The chemical problem at this site is to cover exposed hydrophobic side chains while accommodating the charged groups right beside them. The target is a carboxypeptidase regulatory-like domain-containing protein from Hyphomicrobiales, and the binder is an antibody Fv that lies across several of its strands and a neighboring loop. None of these binders has been made or tested, so all structures and binding effects are predictions.

Target sequence: MSDERILHHGRVTDRHGAGVGNALVYVVQGTASTPEIAVKCDAAGHFRLALPPGHFRIEARSMAGAIGATEFEASRDDERIAIILDE

Starting Fv: VH: QVQLQQSGPRLVRPSQTLSLTCAISGDSVSNSNSYWSWIRQSPSRGLEWLGRTYYSSGRRNKYAVSVESRITVNPDTSRNQFTLQLNSVTPEDTALYYCARSYGRTPLTAYFDYWGQGTLVTVSS VL: QSALTQPASVSGSPGQSITISCTGTSSDDVMIEFVHWYQQHPDKAPKVLLYEVSKRPSGVSSRFSGSKSGNTASLTISGLQAEDQADYHCQSITFNYRLVFGGGTKLTVL

Folding the sequences together gives this model.
């Protein structure tokens, strides 16, 4: 039960709220088994990431090299992951 | 300074198991920022990553698809080493085998900074 | 067949610049953003030159630079020297965290 991954939706945006297409999203660190998978956002910056319950640091990187991260509490409820790129 | 010292047989017969050991000094096999890989090199295939082990919230292993049914990479914290076992070898497994460390907070950004001396393994009758 | 394609060989004269390409066969397979470059002299293990496309570890000459465009990473060596004659390998990682090396490029300094 606690090892089961649940699909979480998210979005990568720049500092002005515009979606960042084709950004890479991956988990850096977490309190549970960190998934060894990266995903690519769609053209509007949307992505899906399967996570077990736990606390995770999730990082995104644009094609231009801008980086952002968020601390995310994954649960059984489908919470949205929001990542804002820093530059 | 990190050093990696390889040991193991240089001749293995087909269908047997290839076993190599990589002894570590200057770092710990259980260091959660270190990733411990086996890589081989041959004239026909160049460098080929085989697999790695590392520790995060538990032991973690990842293997190349081409060998994942035959390979095991195990850490040994008591001896500060890690091993390669490759089962059911054929002459196509003849190669120069390296152990290597990469370092960083994630496997994505880590690059190989320390390599063992290499072990040329021949698989032949 | 590697998921990263490199030219088999390149050559240049001392003082010139050369570029070695590393192209992913599919943008859905490997992440060019995480390409690392290694130099390998005969009978030696590879040594890192660049990581994450363009970052240079301490002690690596600024004559080595990297870039990417589309699904291709490039290593540029400026001011070629005799000791640059070696094999050069690119390496990246798949979306499932499996490492991939390119086929390697033999650089000859004429």
């Amino acid at each position: 039960m606690s090892d089961e991954r649940i699909l979480h939706h998210g979005r990568v945006t720049d500092r002005h709220g515009a979606g960042v297409g084709n950004a890479l999203v991956y988990v850096v660190q977490g309190t549970a088994s960190t998934p060894e998978i990266a995903v690519k956002c769609d053209a509007a910056g949307h992505f899906r990431l399967a996570l077990p319950p736990g606390h995770f640091r999730i990082e995104a990187r644009s094609m231009a090299g801008a980086i952002g991260a968020t601390e995310f509490e994954a649960s059984r409820d489908d919470e949205r992951i929001a990542i804002i790129l820093d530059e | 300074q990190v050093q990696l010292q390889q040991s193991g047989p240089r001749l293995v017969r087909p269908s047997q198991t290839l076993s190599l050991t990589c002894a570590i000094s200057g770092d710990s096999v259980s260091n959660s920022n270190s990733y411990w890989s086996w890589i081989r090199q041959s004239p026909s295939r160049g460098l080929e990553w085989l697999g790695r082990t590392y520790y995060s919230s538990g032991r973690r292993n990842k293997y190349a698809v081409s060998v994942e049914s035959r390979i095991t990479v195990n850490p040994d914290t008591s001896r500060n080493q890690f091993t390669l076992q490759l089962n059911s070898v054929t002459p196509e497994d003849t190669a120069l085998y390296y152990c290597a460390r990469s370092y960083g907070r994630t496997p994505l950004t880590a690059y190989f900074d320390y390599w063992g001396q290499g072990t040329l393994v021949t698989v032949s009758s | 067949q590697s998921a990263l394609t490199q030219p088999a060989s390149v050559s240049g004269s001392p003082g010139q610049s050369i570029t070695i390409s590393c192209t992913g066969t599919s943008s859905d397979d490997v992440m060019i953003e995480f390409v690392h470059w290694y130099q390998q002299h005969p009978d030696k293990a590879p040594k890192v030159l660049l990581y994450e496309v363009s970052k240079r570890p301490s002690g690596v000459s600024s004559r080595f630079s990297g870039s990417k465009s589309g699904n291709t990473a490039s290593l540029t060596i400026s001011g070629l020297q005799a000791e640059d004659q070696a094999d050069y390998h690119c390496q990246s990682i798949t979306f499932n965290y499996r490492l991939v090396f390119g086929g390697g490029t033999k650089l000859t300094v004429l």

Numbering runs sequentially along each chain, without an antibody numbering scheme. Binder residues are marked VH or VL, and unmarked residues belong to the target. Each round modifies the template, meaning the best design so far, and is judged against it.

## Round 1: VL Y97L

VL Y97, in CDR-L3, rests against target E36 and I37 and is changed to leucine. The variant is predicted to bind far less tightly than the template. It has no reliable modelled pose, so we can only infer that leucine fails to replace the broad surface of the ring.

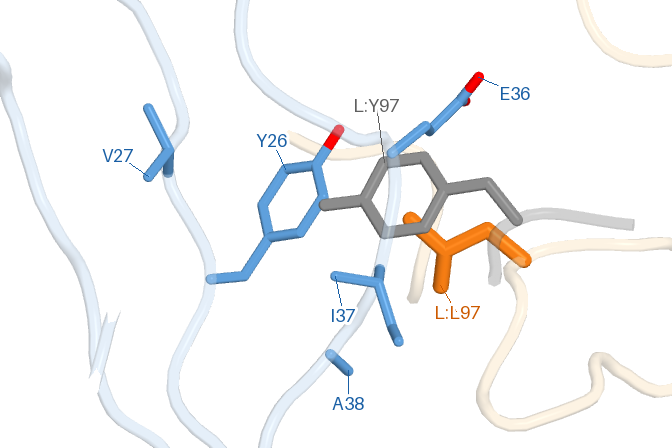
VL Y97L near target E36, I37 and A38, with the old side chain in gray, the new one in orange and target residues in blue. Dashes in these pictures mark polar contacts in a single prediction; the text follows the consensus of the predictions, so the two can differ.

## Round 2: VH L108Q

Glutamine replaces VH L108, a CDR-H3 residue lying against target Y26. In this variant, the computed interaction is greatly weakened. The binding geometry is again uncertain, but a polar amide is plausibly a poor substitute for leucine against an aromatic ring.

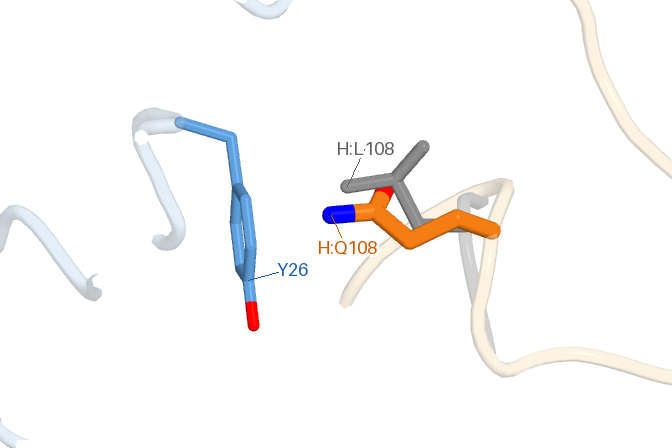
VH L108Q beside target Y26, with the variant superimposed on the template's pose.

## Round 3: VH R52H

VH R52, in CDR-H2, forms a salt bridge with target E36 and here becomes histidine. The substitution is a large predicted loss for binding. No dependable pose emerges, though histidine, being shorter and mostly neutral, would probably struggle to keep that bridge.

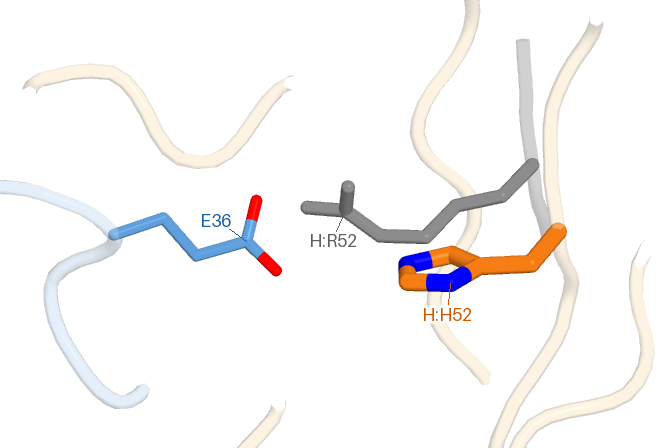
VH R52H and target E36.

## Round 4: VL E52W

Tryptophan replaces VL E52, the CDR-L2 salt-bridge partner of target R61. This should make binding about the same, according to the prediction, and the template stays. The tryptophan finds no lasting contact. The bridge may be worth little, perhaps because water solvates these charges nearly as well as they satisfy each other.

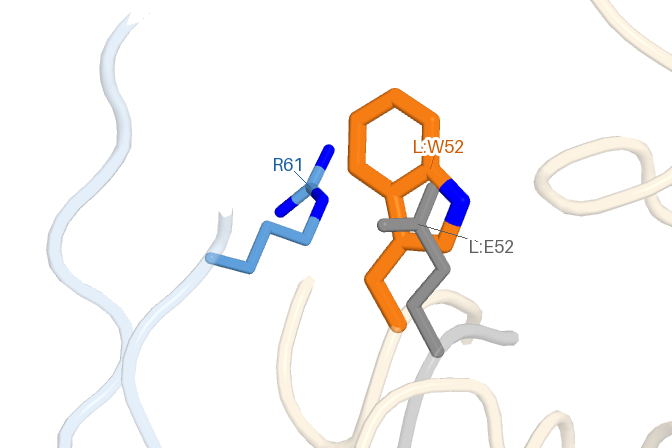
VL E52W and target R61.

## Round 5: VL F95L

VL F95, in CDR-L3, touches target L24, A38, V39 and K40, and its backbone hydrogen-bonds to that of A38. With leucine here, the modelled complex binds more tightly, and this variant becomes the template.

Leucine keeps the backbone bond but packs only against A38, and a salt bridge from VH K62 to E36 disappears. The contacts don't explain the gain, although a smaller side chain might fit with less strain.

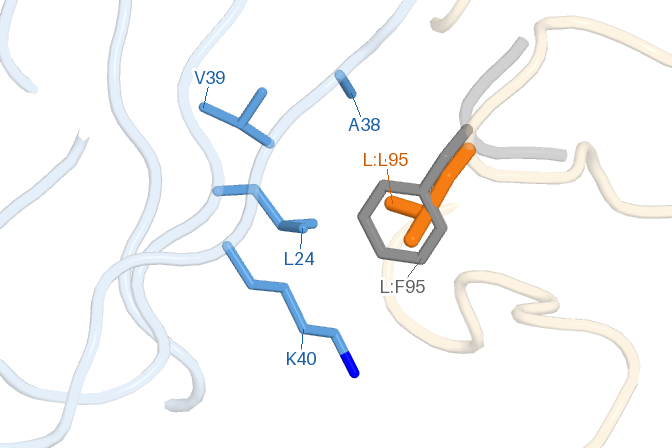
VL F95L with target L24, A38, V39 and K40.

## Round 6: VH S57F

VH S57, in CDR-H2, only grazes target G30, A32 and S33 in the current template. In the VH S57F variant, the predicted interaction is strengthened, and the substitution is carried forward.

The ring lies along the target loop from G30 through S33, and the bridge between VH K62 and E36 returns. Small residues leave this loop's backbone accessible, which probably suits a broad, flat side chain.

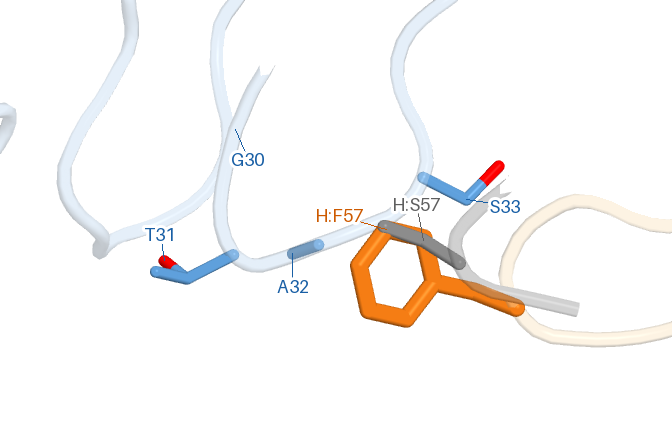
VH S57F with target G30, T31, A32 and S33.

## Round 7: VH F57Q and VH R60S

Glutamine replaces the VH F57 ring on that loop, and serine replaces VH R60. This CDR-H2 arginine hydrogen-bonds to target S33 and the T34 backbone, leans on E36 and sits near the like-charged R5. The pair is a predicted loss for binding.

VH Q57 makes no stable contact. VH S60 hydrogen-bonds to E36, but VH Y54 loses its hold on that glutamate and the VH K62 bridge breaks. Reduced loop coverage is a likely cause, and either substitution could contribute.

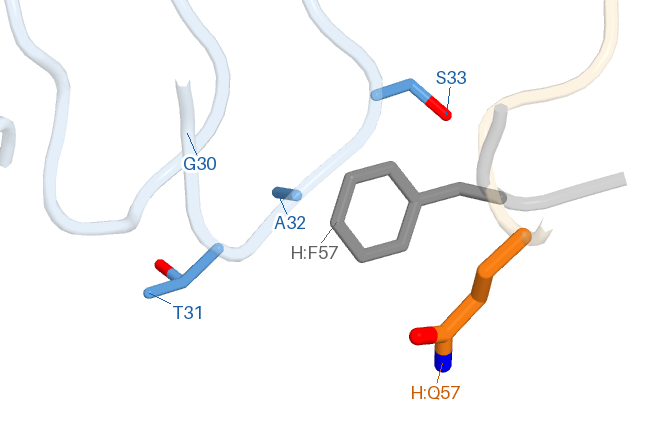
VH F57Q beside the target loop from G30 to S33.

## Round 8: VL F34W

VL F34, in CDR-L1, sits against target Y26 and R61. Enlarging it to tryptophan is expected to make binding much weaker. The indole keeps both partners and also reaches L24, so the contacts alone don't account for the result. It may be too bulky to fit comfortably.

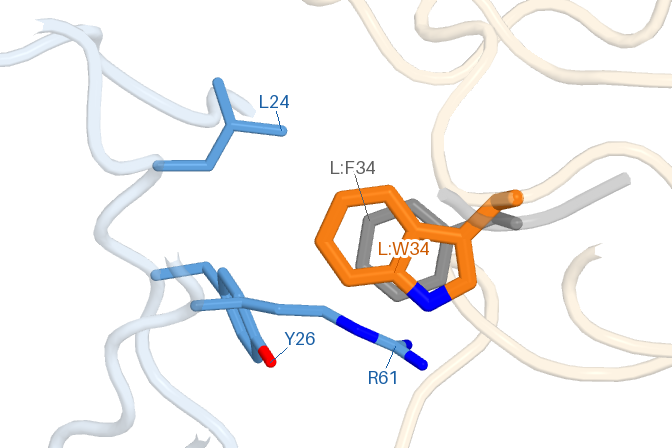
VL F34W with target L24, Y26 and R61.

## Round 9: VH L108E and VL N96S

Glutamate replaces VH L108 against target Y26, while serine replaces VL N96, a CDR-L3 residue that brushes E36 and I37. The resulting complex is predicted to be far less tightly bound than the template's.

VH E108 still meets Y26, VL S96 skims E36, and VH T106 gains contact with V28. The cost of partly burying a charge is the likely problem. That agrees with the glutamine result in round 2, though the serine's share isn't isolated.

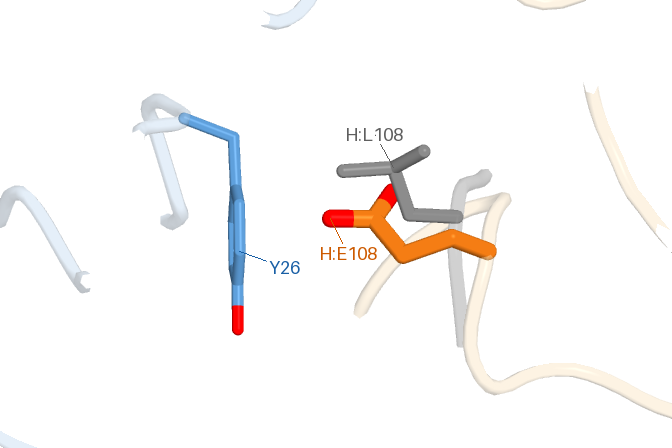
VH L108E and target Y26.

## Round 10: VL N96L and VL Y97D

VL N96, in light contact with target E36 and I37, becomes leucine. VL Y97, now covering E36, I37 and A38, becomes aspartate. In this variant, the modelled interaction is greatly weakened.

VL L96 remains marginal, and VL D97 touches only I37. Other binder residues gain contacts with I37, but VH R52 and VH Y54 both let go of E36. Replacing a ring with a negative charge near that glutamate plausibly disrupts its network.

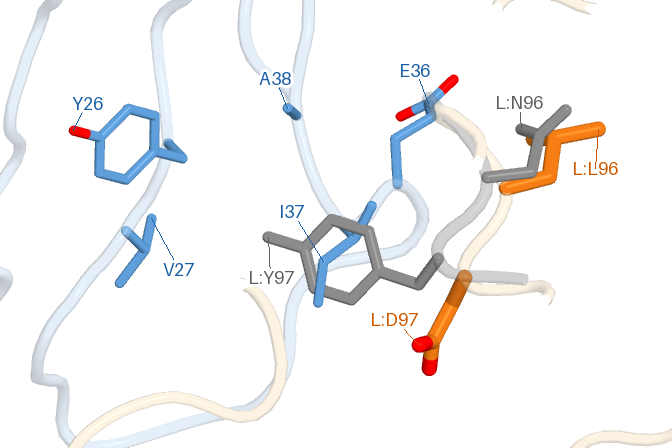
VL Y97D and VL N96L near target E36, I37 and A38.

## Round 11: VL N96Y

VL N96, at the fringe of target E36 and I37, now changes alone to tyrosine. The substitution is computed to be roughly binding-neutral and is not kept. The ring settles against I37 without evident benefit. This tolerance suggests, without proving, that VL Y97D caused most of the previous round's loss.

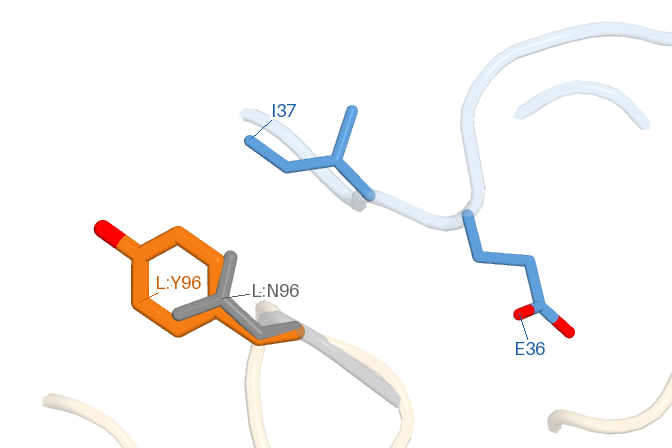
VL N96Y with target E36 and I37.

## Round 12: VH F57D

VH F57 covers target G30 through S33. Putting aspartate in its place is expected to make binding weaker. The aspartate has no persistent partner, VH Y54 disengages from E36, and VH R60 loses its hydrogen bond to S33. As in round 7, the ring appears to help hold its CDR-H2 neighbors in position as well as covering the loop.

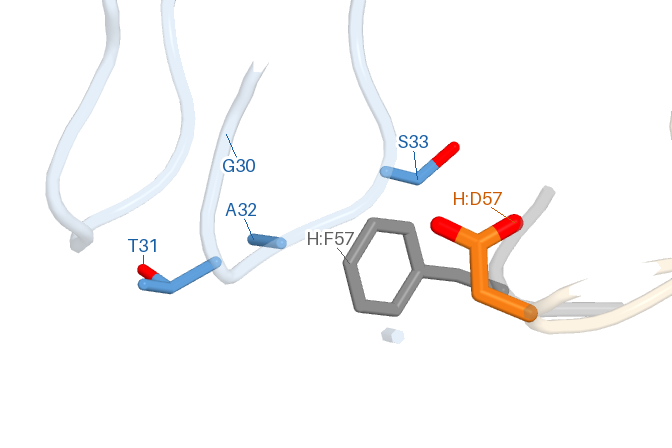
VH F57D with target G30, T31, A32 and S33.

## Round 13: VL M31I and VL F34L

In CDR-L1, isoleucine replaces VL M31, which touches target L24 and A38, and leucine replaces VL F34, which touches Y26 and R61. The double variant is predicted to bind more tightly and becomes the template.

Both new side chains meet L24, and VL L34 retains contact with R61. VL E33 trades its packing against R61 for a salt bridge with K40, VL L95 reaches K40, and VH L108 reaches A38. Compact, branched side chains may let the Fv sit better on the strands, but neither substitution can be credited alone.

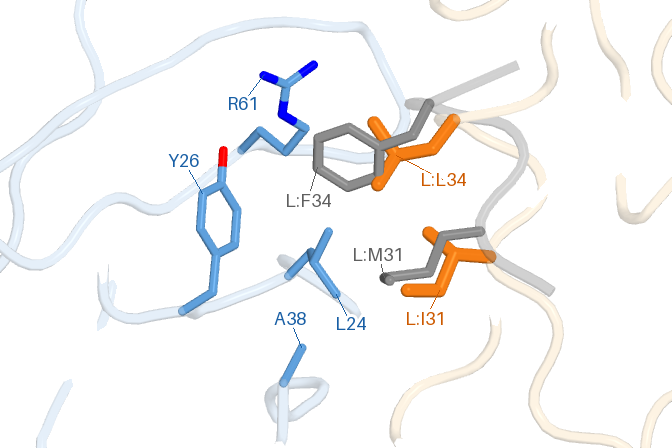
VL F34L and VL M31I with target L24, Y26, A38 and R61.

## Round 14: VH Y54H

VH Y54, in CDR-H2, both hydrogen-bonds to target E36 and rests against it. In the VH Y54H variant, the predicted interaction is essentially preserved, and the template is unchanged. Histidine keeps the hydrogen bond, while the packing and the VH K62 salt bridge go. The hydrogen bond may be the main job of this position.

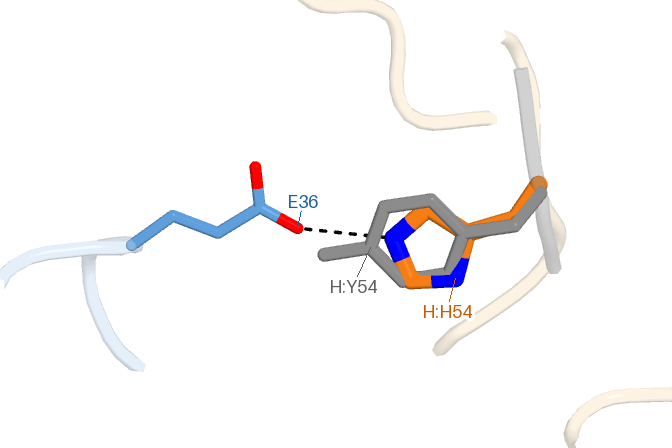
VH Y54H and target E36.

## Round 15: VH R52K and VL I31M

Lysine replaces VH R52, the salt-bridge partner of target E36, and VL I31, which contacts L24, returns to methionine. Together they are a large computed loss for binding.

VH K52 makes no consistent contact, and the VH K62 bridge also breaks. VL M31 touches L24 and K40, while VL L34 leaves L24. Taken with round 3, this suggests that E36 needs arginine's reach and forked hydrogen-bonding group, although the methionine may share the blame.

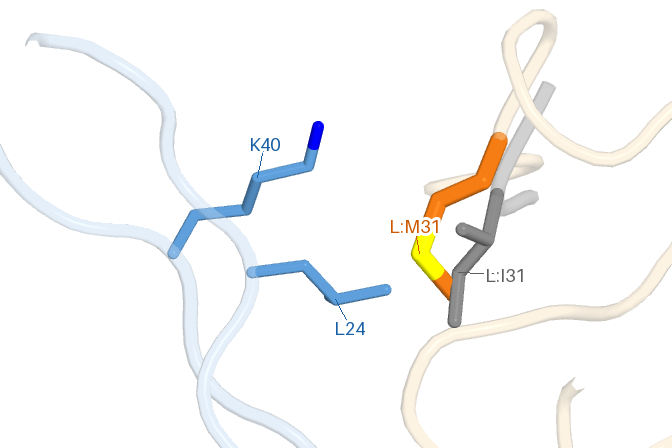
VL I31M with target L24 and K40.

## Round 16: VH N61R

VH N61, in CDR-H2, makes only glancing contact with target E36. Introducing arginine here is expected to leave binding much the same, so the template stays. The new side chain hardly engages E36 either. A nearby positive charge apparently adds little unless it is positioned to pair with the carboxylate.

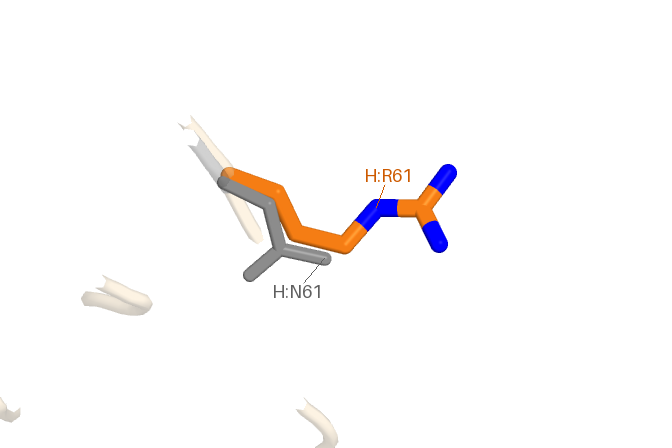
VH N61R, with no target residue near enough to be drawn.

## Round 17: VH Y54T and VL L34N

Threonine replaces VH Y54, a hydrogen-bond partner of target E36, and asparagine replaces VL L34, which lies against L24 and R61. The modelled complex binds less tightly than the template's.

VH T54 has no sustained contact, and VL N34 exchanges packing for a hydrogen bond to R61. VH F57 also shifts from T31, A32 and S33 toward V27, V28 and Q29. The lost bond to E36, the lost hydrophobic cover on L24, or both could be responsible.

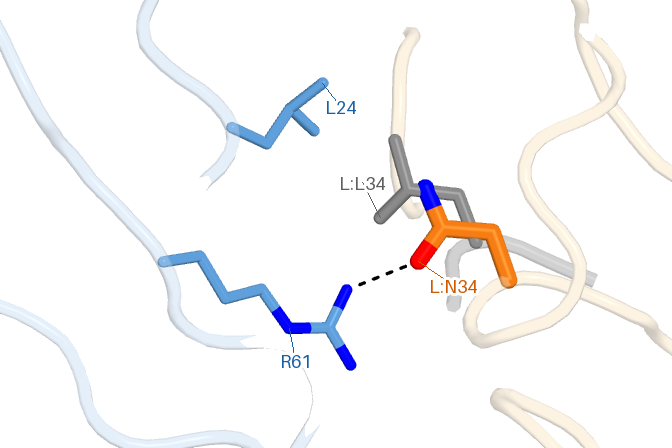
VL L34N with target L24 and R61.

## The resulting design and what the target wants

The best design overall is the template from round 13, which carries VH S57F, VL M31I, VL F34L and VL F95L. It is predicted to bind far more tightly than the starting Fv, and its interface is modelled with confidence.

Final Fv: VH: QVQLQQSGPRLVRPSQTLSLTCAISGDSVSNSNSYWSWIRQSPSRGLEWLGRTYYSFGRRNKYAVSVESRITVNPDTSRNQFTLQLNSVTPEDTALYYCARSYGRTPLTAYFDYWGQGTLVTVSS VL: QSALTQPASVSGSPGQSITISCTGTSSDDVIIELVHWYQQHPDKAPKVLLYEVSKRPSGVSSRFSGSKSGNTASLTISGLQAEDQADYHCQSITLNYRLVFGGGTKLTVL

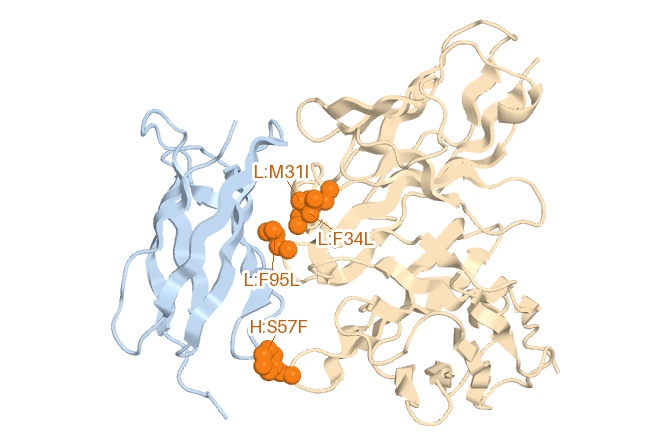
The whole final complex, with the target in pale blue, the binder in pale orange and side chains that differ from the start as orange spheres.

The predictions favor a well-positioned polar network around target E36, with arginine at VH 52 and a hydrogen-bonding ring, tyrosine or histidine, at VH 54. Beside it, they favor tyrosine at VL 97 across E36, I37 and A38, and hydrophobic leucine at VH 108 against Y26. VH R52, VH L108 and VL Y97 appear to carry the interface, since replacing any one alone brings a large predicted loss. Along the loop from G30 to T34, the preferred arrangement is a flat aromatic side chain at VH 57, with VH R60 supplying hydrogen bonds.

Over the strands around L24 and A38, the predictions favor compact aliphatic side chains: leucine at VL 95, and isoleucine at VL 31 together with leucine at VL 34. VL 52, VL 96 and VH 61 each tolerate the one single substitution tried, without gain.

The changes to avoid are polar or acidic replacements at VH 57 and VH 108, shorter substitutes for VH R52, loss of the ring at VL 97, and tryptophan at VL 34. On the strands especially, fit seems to matter more to predicted binding than how many target residues a side chain touches.